User: My target is a putative pre-16S rRNA nuclease from Bacteroidota, possibly just one domain of it, and my design is an 80-residue minibinder.

Target: MGRILAIDYGRKRVGIAVTDPQQIIANRLTTIATHTIWEFLNKYFQNEKVDGVVVGYPMTLNNQPSEAVNYINPFLKKFEKKFPDIKLETFDERFTSKMAFQTMIDGGVKKQKRRDKAMVDAISATIILQNYLEYKRNKI

Starting binder: EPESFPEKMGKVVLEFVRREKIPISKVKRLYREAKREFYRIWGKVIKSSEEPSEETIEALNFLIDVINILLRVIRELERQ

Structure prediction before any mutation:
Amino acid sequence: MGRILAIDYGRKRVGIAVTDPQQIIANRLTTIATHTIWEFLNKYFQNEKVDGVVVGYPMTLNNQPSEAVNYINPFLKKFEKKFPDIKLETFDERFTSKMAFQTMIDGGVKKQKRRDKAMVDAISATIILQNYLEYKRNKI
Amino acid sequence: EPESFPEKMGKVVLEFVRREKIPISKVKRLYREAKREFYRIWGKVIKSSEEPSEETIEALNFLIDVINILLRVIRELERQ
Repeated sequence: MGRILAIDYGRKRVGIAVTDPQQIIANRLTTIATHTIWEFLNKYFQNEKVDGVVVGYPMTLNNQPSEAVNYINPFLKKFEKKFPDIKLETFDERFTSKMAFQTMIDGGVKKQKRRDKAMVDAISATIILQNYLEYKRNKI
Repeated sequence: EPESFPEKMGKVVLEFVRREKIPISKVKRLYREAKREFYRIWGKVIKSSEEPSEETIEALNFLIDVINILLRVIRELERQ
């Protein structure tokens, strides 16, 4: 079984998290400059078995995409062209656990303001991956 | 490939849970409580316009480790 990567794709920085080979846990991997993402992915896929990549897709509560999708969508299109054999999914952040979702709404601060610190980006990618794994495990 | 800390500690915690016959429902409750505390702290991070302190980042990373350890234990207990 291969790993799953989660990507929190930002304008300046990309947060990356990864599972163990059994896809049980999600952990911080790294944060990189956005312009280096293709070199990173090429190298990572050569050295590690990866079953899929999940990219966070920030939606508003009224089902409208955020401004972030203007730079996420081109990334998704290029990924599909460069790595057609690697499963690519988007994960709608509204599918997080009810409690985690409520906490984010109650916080009231846009995610973009937190992207300037590399560890915060990696933690954000970990949250995406944890919620994705929980969603898959609970899905019937 | 070397095991990560949550993988190593998960084996230790699983052995303890089995030896003490701790019910999976209690492990799941601890998992939910760890997630609740993680998101409480994370909520403060995303609400604030200031960068989080090193102590706050360390707390979040610790809780990620705890969450991963408990997930590993729960998964193994769900195997027959």

What is the site like?

Advisor: It includes a target helix running from about M119 to R137 and a neighbouring loop and strand from D20 to R28. The structures are computed, and every effect on binding is a judgement drawn from a prediction of the interface, not a measurement.

User: What does the binder mutation L60F do?

Advisor: L60 is in helix 3. Its contacts are unknown, because the starting binder cannot be placed reliably on the target. Predicted affinity is lower with phenylalanine. The placement stays uncertain, so no contact explains the drop.

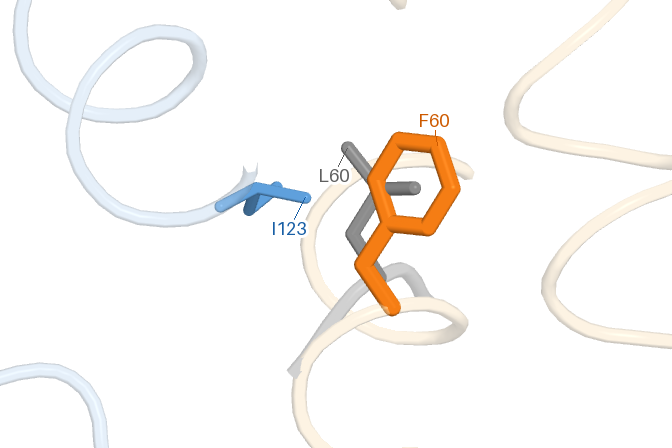
L60F near target I123, with the old side chain in gray, the new one in orange and the target in blue. Here and below, any dashes link polar atoms that lie close in one sampled model; the description keeps to bonds found in a majority of the models.

User: And E51Q?

Advisor: This removes a negative charge from a binder loop with no known partner. The variant comes out behind the start in the prediction, again without a dependable position on the target.

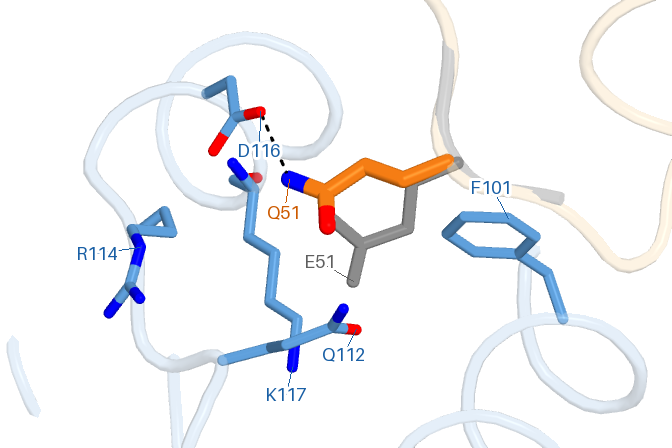
E51Q with target F101, R114, D116 and K117, the old binder superimposed on the variant.

User: What about K35Y?

Advisor: A helix 2 lysine, its contacts unresolved, becomes aromatic. That is predicted to weaken binding, though the complex is too uncertain to say why.

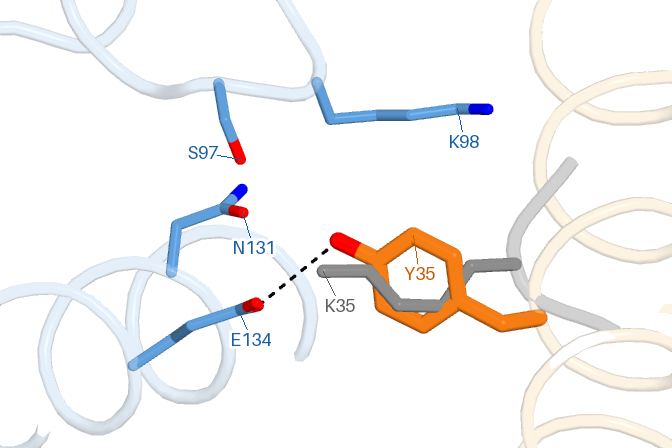
K35Y beside target S97, K98, N131 and E134.

User: Suppose Y31R and K35M are combined.

Advisor: Both lie in helix 2, with no assignable partners, and together they shift a positive charge by about one turn. Predicted affinity is lower than for the start. The docking remains unclear, and neither mutation can be singled out.

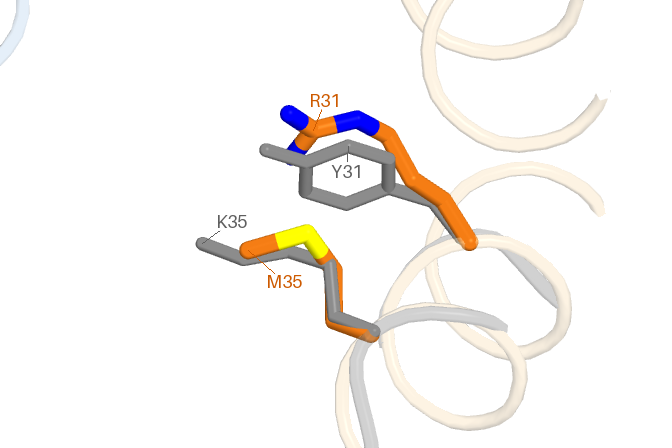
Y31R and K35M, with the old binder overlaid on the variant and no target residue near enough to draw.

User: How does Y39N fare?

Advisor: It trades a helix 2 ring, whose contacts are also unknown, for a small amide. This variant falls behind in the prediction, with no trustworthy interface to interpret.

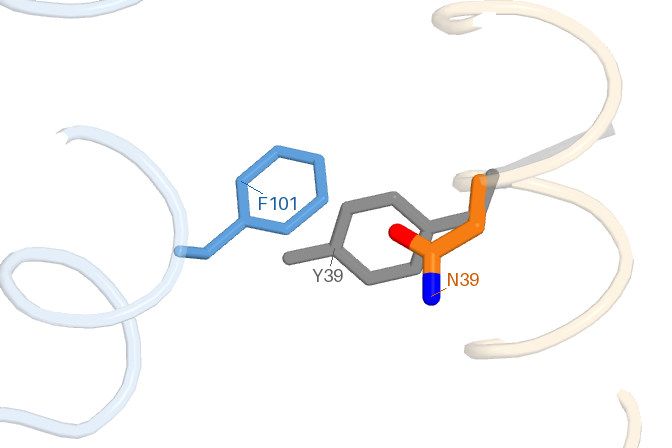
Y39N near target F101, with the old binder aligned to the variant.

User: And V45E?

Advisor: V45, late in helix 2, has no established contact. Putting a negative charge there is predicted to weaken binding, for reasons the unsettled structure cannot reveal.

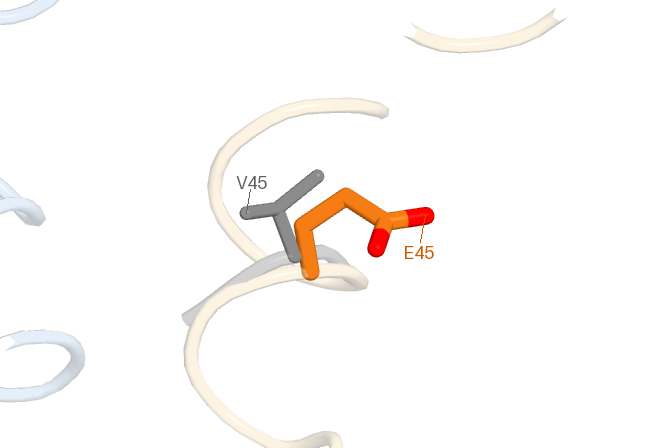
V45E, with the old binder superimposed on the variant and no target residue within drawing range.

User: What happens with Y31F, N68R and R72M together?

Advisor: Y31 in helix 2 loses its hydroxyl, while helix 3 gains a charge at 68 and loses one at 72. None has a defined partner in the start. Predicted affinity is lower, and the uncertain docking gives no way to divide the blame.

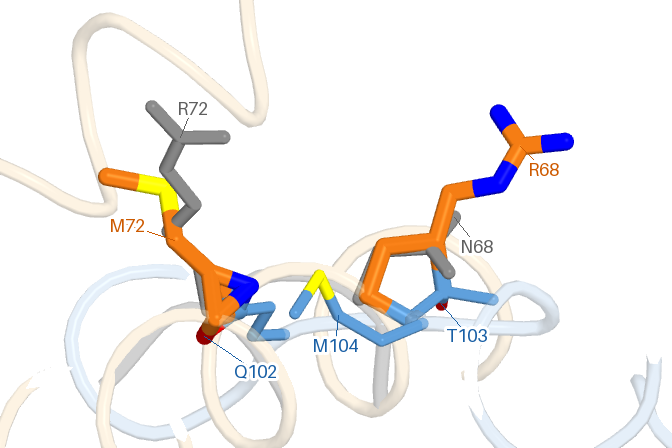
N68R and R72M with target Q102, T103 and M104, the old binder overlaid on the variant.

User: What does L71R do?

Advisor: It turns a helix 3 leucine with undetermined contacts into a long, charged residue. The variant comes out behind the start in the prediction and offers no reliable structural explanation.

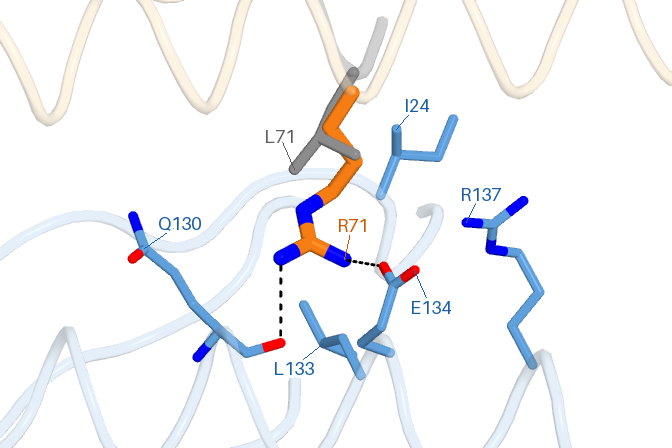
L71R among target I24, Q130, L133, E134 and R137.

User: What about I67Q?

Advisor: I67 is also in helix 3, without known contacts. Predicted affinity is far higher with glutamine. The binder now takes a well-defined position, with Q67 hydrogen-bonding to target Q130. An amide probably suits this polar neighbour better than isoleucine, whose side chain cannot hydrogen-bond. This becomes the best design so far.

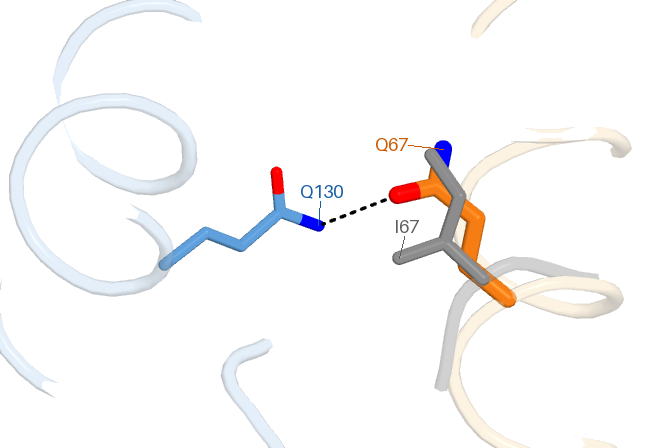
I67Q beside target Q130.

User: On that background, how do I46Q and S48Y fare?

Advisor: I46 in helix 2 only grazes target K113, and S48 in the following loop brushes target Q112. The pair is predicted to weaken binding. Q46 makes faint contact with target Q102 and D106, and Y48 finds no lasting partner. Binder I57 gains contact with target K117, while binder K47 loses target D106. The new side chains seem to offer little, and neither is kept.

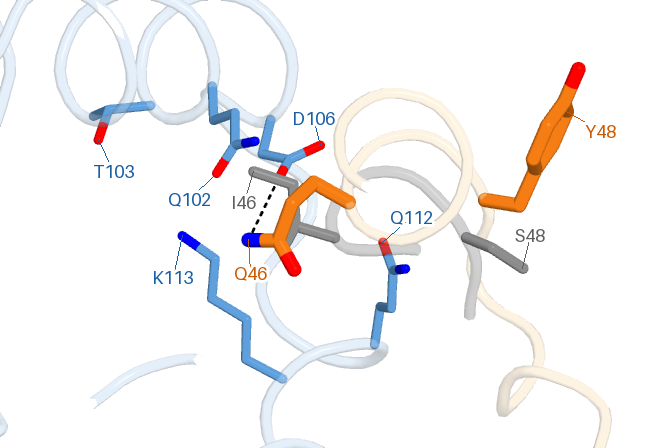
I46Q and S48Y with target Q102, D106, Q112 and K113.

User: And I46M alone?

Advisor: It replaces the same isoleucine at the fringe of target K113, and comes out ahead in the prediction. M46 rests against target G107, and binder R36 picks up target M99. A flexible nonpolar chain may settle against the exposed backbone at glycine better than branched isoleucine or polar glutamine. M46 is carried forward.

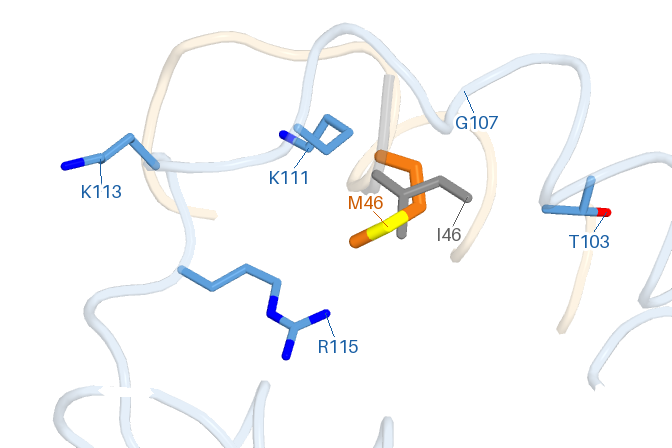
I46M near target T103, G107, K111 and K113.

User: What does R72L do?

Advisor: R72 in helix 3 forms a salt bridge with target D20. Predicted affinity is essentially unchanged with leucine. L72 lies against target I24 and I25, and binder E1 meets target E48, but binder R36, Y39 and I64 lose contact with target M99, A100 and R28, respectively. Gains and losses plausibly cancel, and the best design so far keeps R72.

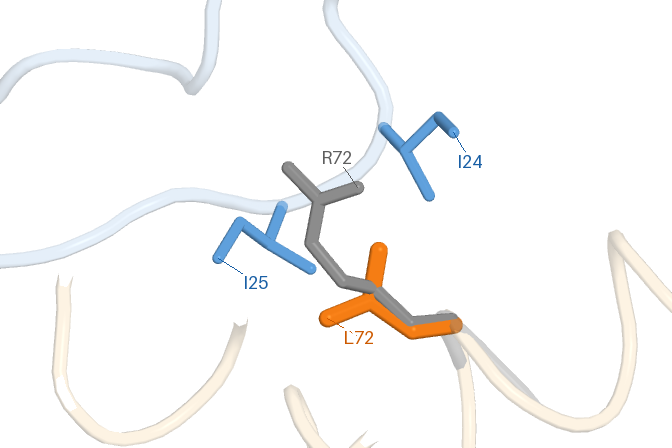
R72L with target I24 and I25, the old binder aligned to the variant.

User: How about D65Y?

Advisor: D65 in helix 3 makes a salt bridge with target R28. The variant falls far behind in the prediction and no longer docks in a dependable way. Losing the charge pair, adding a bulky ring, or both could be responsible. D65 stays.

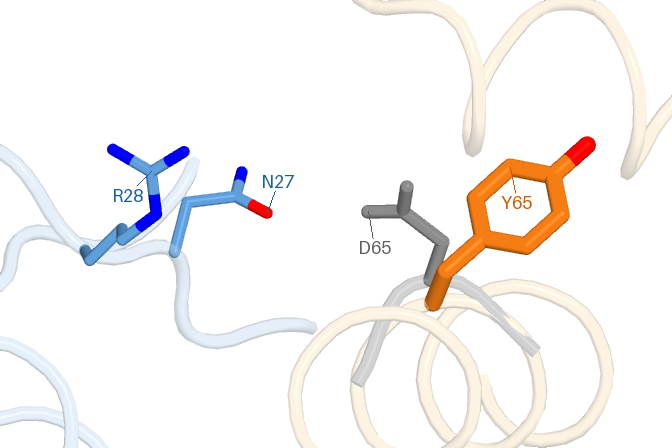
D65Y beside target N27 and R28.

User: And M46Y with N68Y?

Advisor: M46 touches target G107, while N68 in helix 3 sits against target I25 and hydrogen-bonds to the backbone of target A26. Predicted affinity is far lower, and the binder's placement becomes uncertain. Tyrosine may be too large so close to the target backbone, though either mutation could be the cause. Both are dropped.

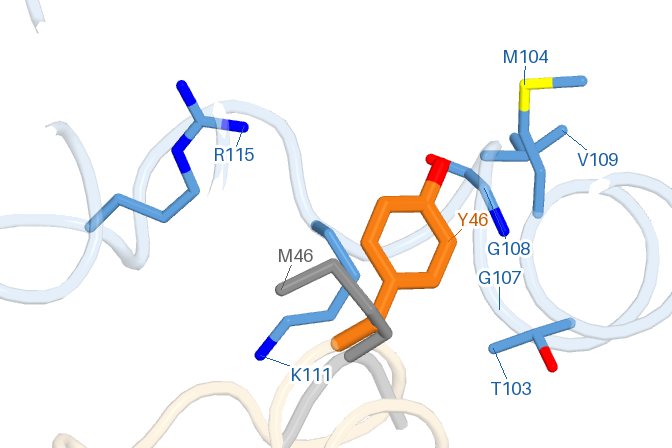
M46Y near target T103, M104, G107 and V109, the variant superimposed on the earlier design.

User: What if R72L is paired with R75H?

Advisor: R72 pairs with target D20, and R75, a turn further along helix 3, touches target I24 close to the positive charge of target R137. The combination is predicted to strengthen binding. L72 covers target I24 and I25, and H75 retains I24, although binder R36, Y39 and L71 lose some packing. Since R72L alone made no difference, R75H appears to tip the balance, perhaps because mostly neutral histidine eases the repulsion. Both enter the best design so far.

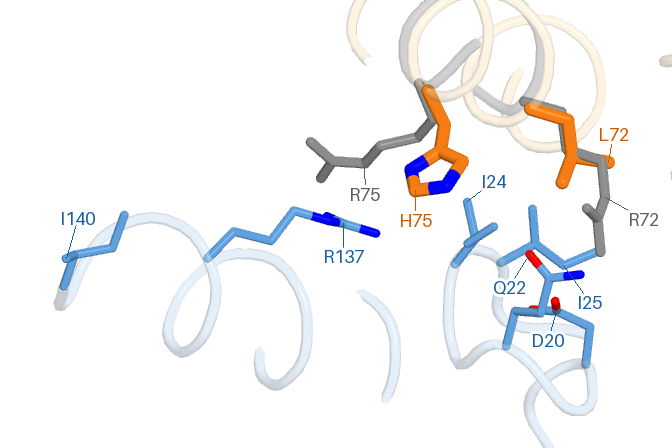
R72L and R75H with target D20, I24, I25 and R137.

User: How do L60F and H75M fare?

Advisor: In helix 3, L60 contacts target I123 and H75 contacts target I24. The variant comes out behind in the prediction. Both positions keep those partners, M75 adds target R137 and binder L71 regains I24, but binder I64 loses I123. The larger ring may crowd its neighbour. L60F was also unfavorable in the start, but the effects are not separated here, and neither mutation is kept.

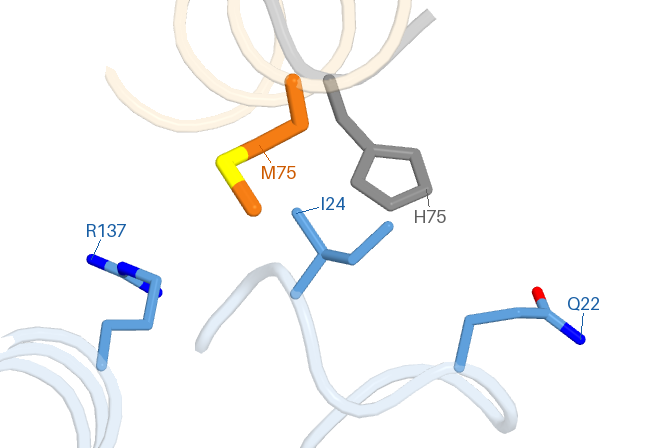
H75M near target Q22, I24 and R137.

User: What does F38Y do?

Advisor: F38 in helix 2 nestles against target I123 and I127. Adding the hydroxyl is predicted to weaken binding greatly. Y38 holds only I127, and binder Y39 loses that residue, although binder L71 gains target I25. A polar group is probably costly to bury in this hydrophobic patch, so F38 remains.

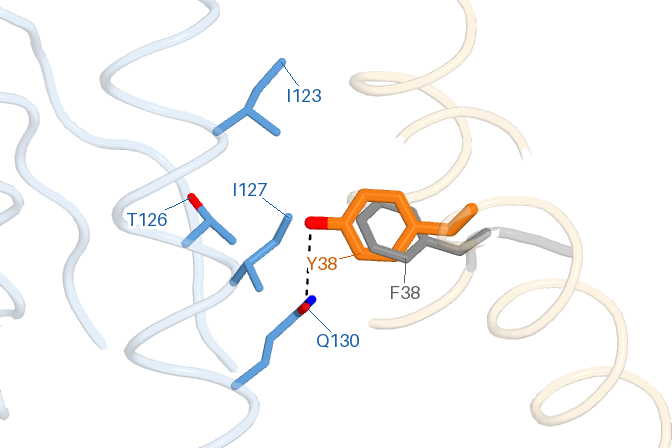
F38Y with target I123, T126, I127 and Q130.

User: And E1S, I57L and N61F together?

Advisor: E1, at the binder's N terminus, lies against the like-charged target E48. In helix 3, I57 touches target M119, and N61 leans on and hydrogen-bonds to target R28. Predicted affinity is higher. S1 hydrogen-bonds to E48, L57 keeps M119, and F61 spans target R28, M119 and I123. Binder S4 and N68 gain hydrogen bonds to target N27, while binder W42 and I64 lose target S124 and I123, respectively. Less repulsion and broader hydrophobic coverage may both help, but no mutation is isolated. All three are kept.

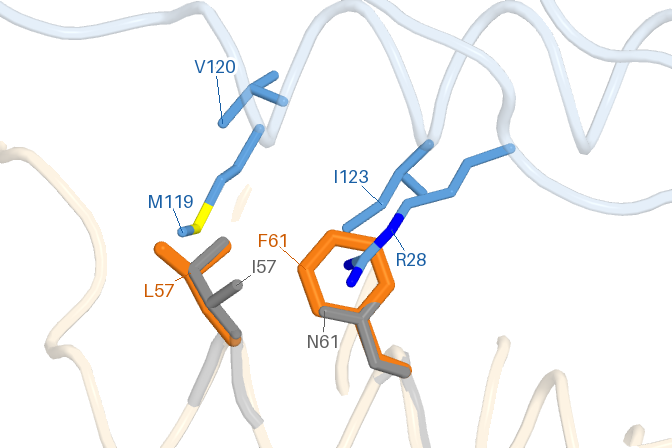
I57L and N61F among target R28, M119, V120 and I123.

User: Which design is best overall?

Advisor: That last variant, which comes out far ahead of the start in the prediction and has a confidently modelled interface. It carries E1S, I46M, I57L, N61F, I67Q, R72L and R75H.

Final binder: SPESFPEKMGKVVLEFVRREKIPISKVKRLYREAKREFYRIWGKVMKSSEEPSEETLEALFFLIDVQNILLLVIHELERQ

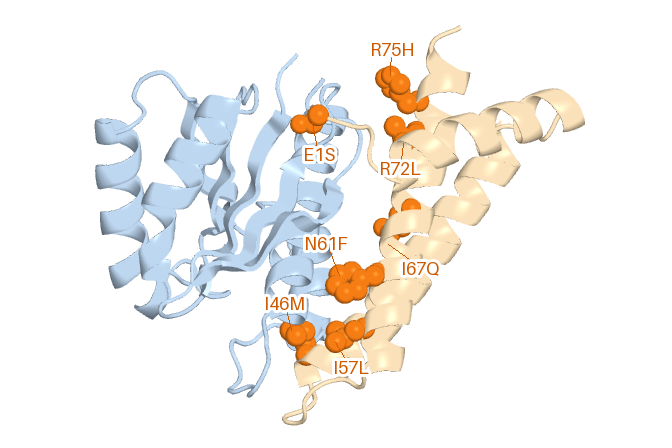
The whole final complex, with the target in pale blue, the binder in pale orange and the side chains that differ from the start as orange spheres.

User: So what does this target want from a binder?

Advisor: The predictions favor aromatic and aliphatic side chains along the target helix: binder F38, Y39, W42, P52, L57, L60, F61 and I64 together cover target M119, V120, I123, T126 and I127. Binder L72 and H75 cover a second patch around target I24 and I25.

Around these patches, they favor matched polar groups. Binder Y31 and K35 engage target E134, N68 bonds to target A26 and N27, and S1 and S4 reach target E48 and N27. Glutamine at binder position 67 gives the largest predicted gain, with methionine preferred at 46 and aspartate at 65, although their earlier contacts are not evident in the final model.

The predictions argue most clearly against tyrosine at binder positions 38 and 65. More tentatively, because those mutations come in combinations, they discourage bulky replacements at 46 and 68 and like charges facing target R137 or E48. Phenylalanine at binder position 60 is also in both cases part of a variant with lower predicted affinity, so the favored hydrophobic side chain is not always the larger one.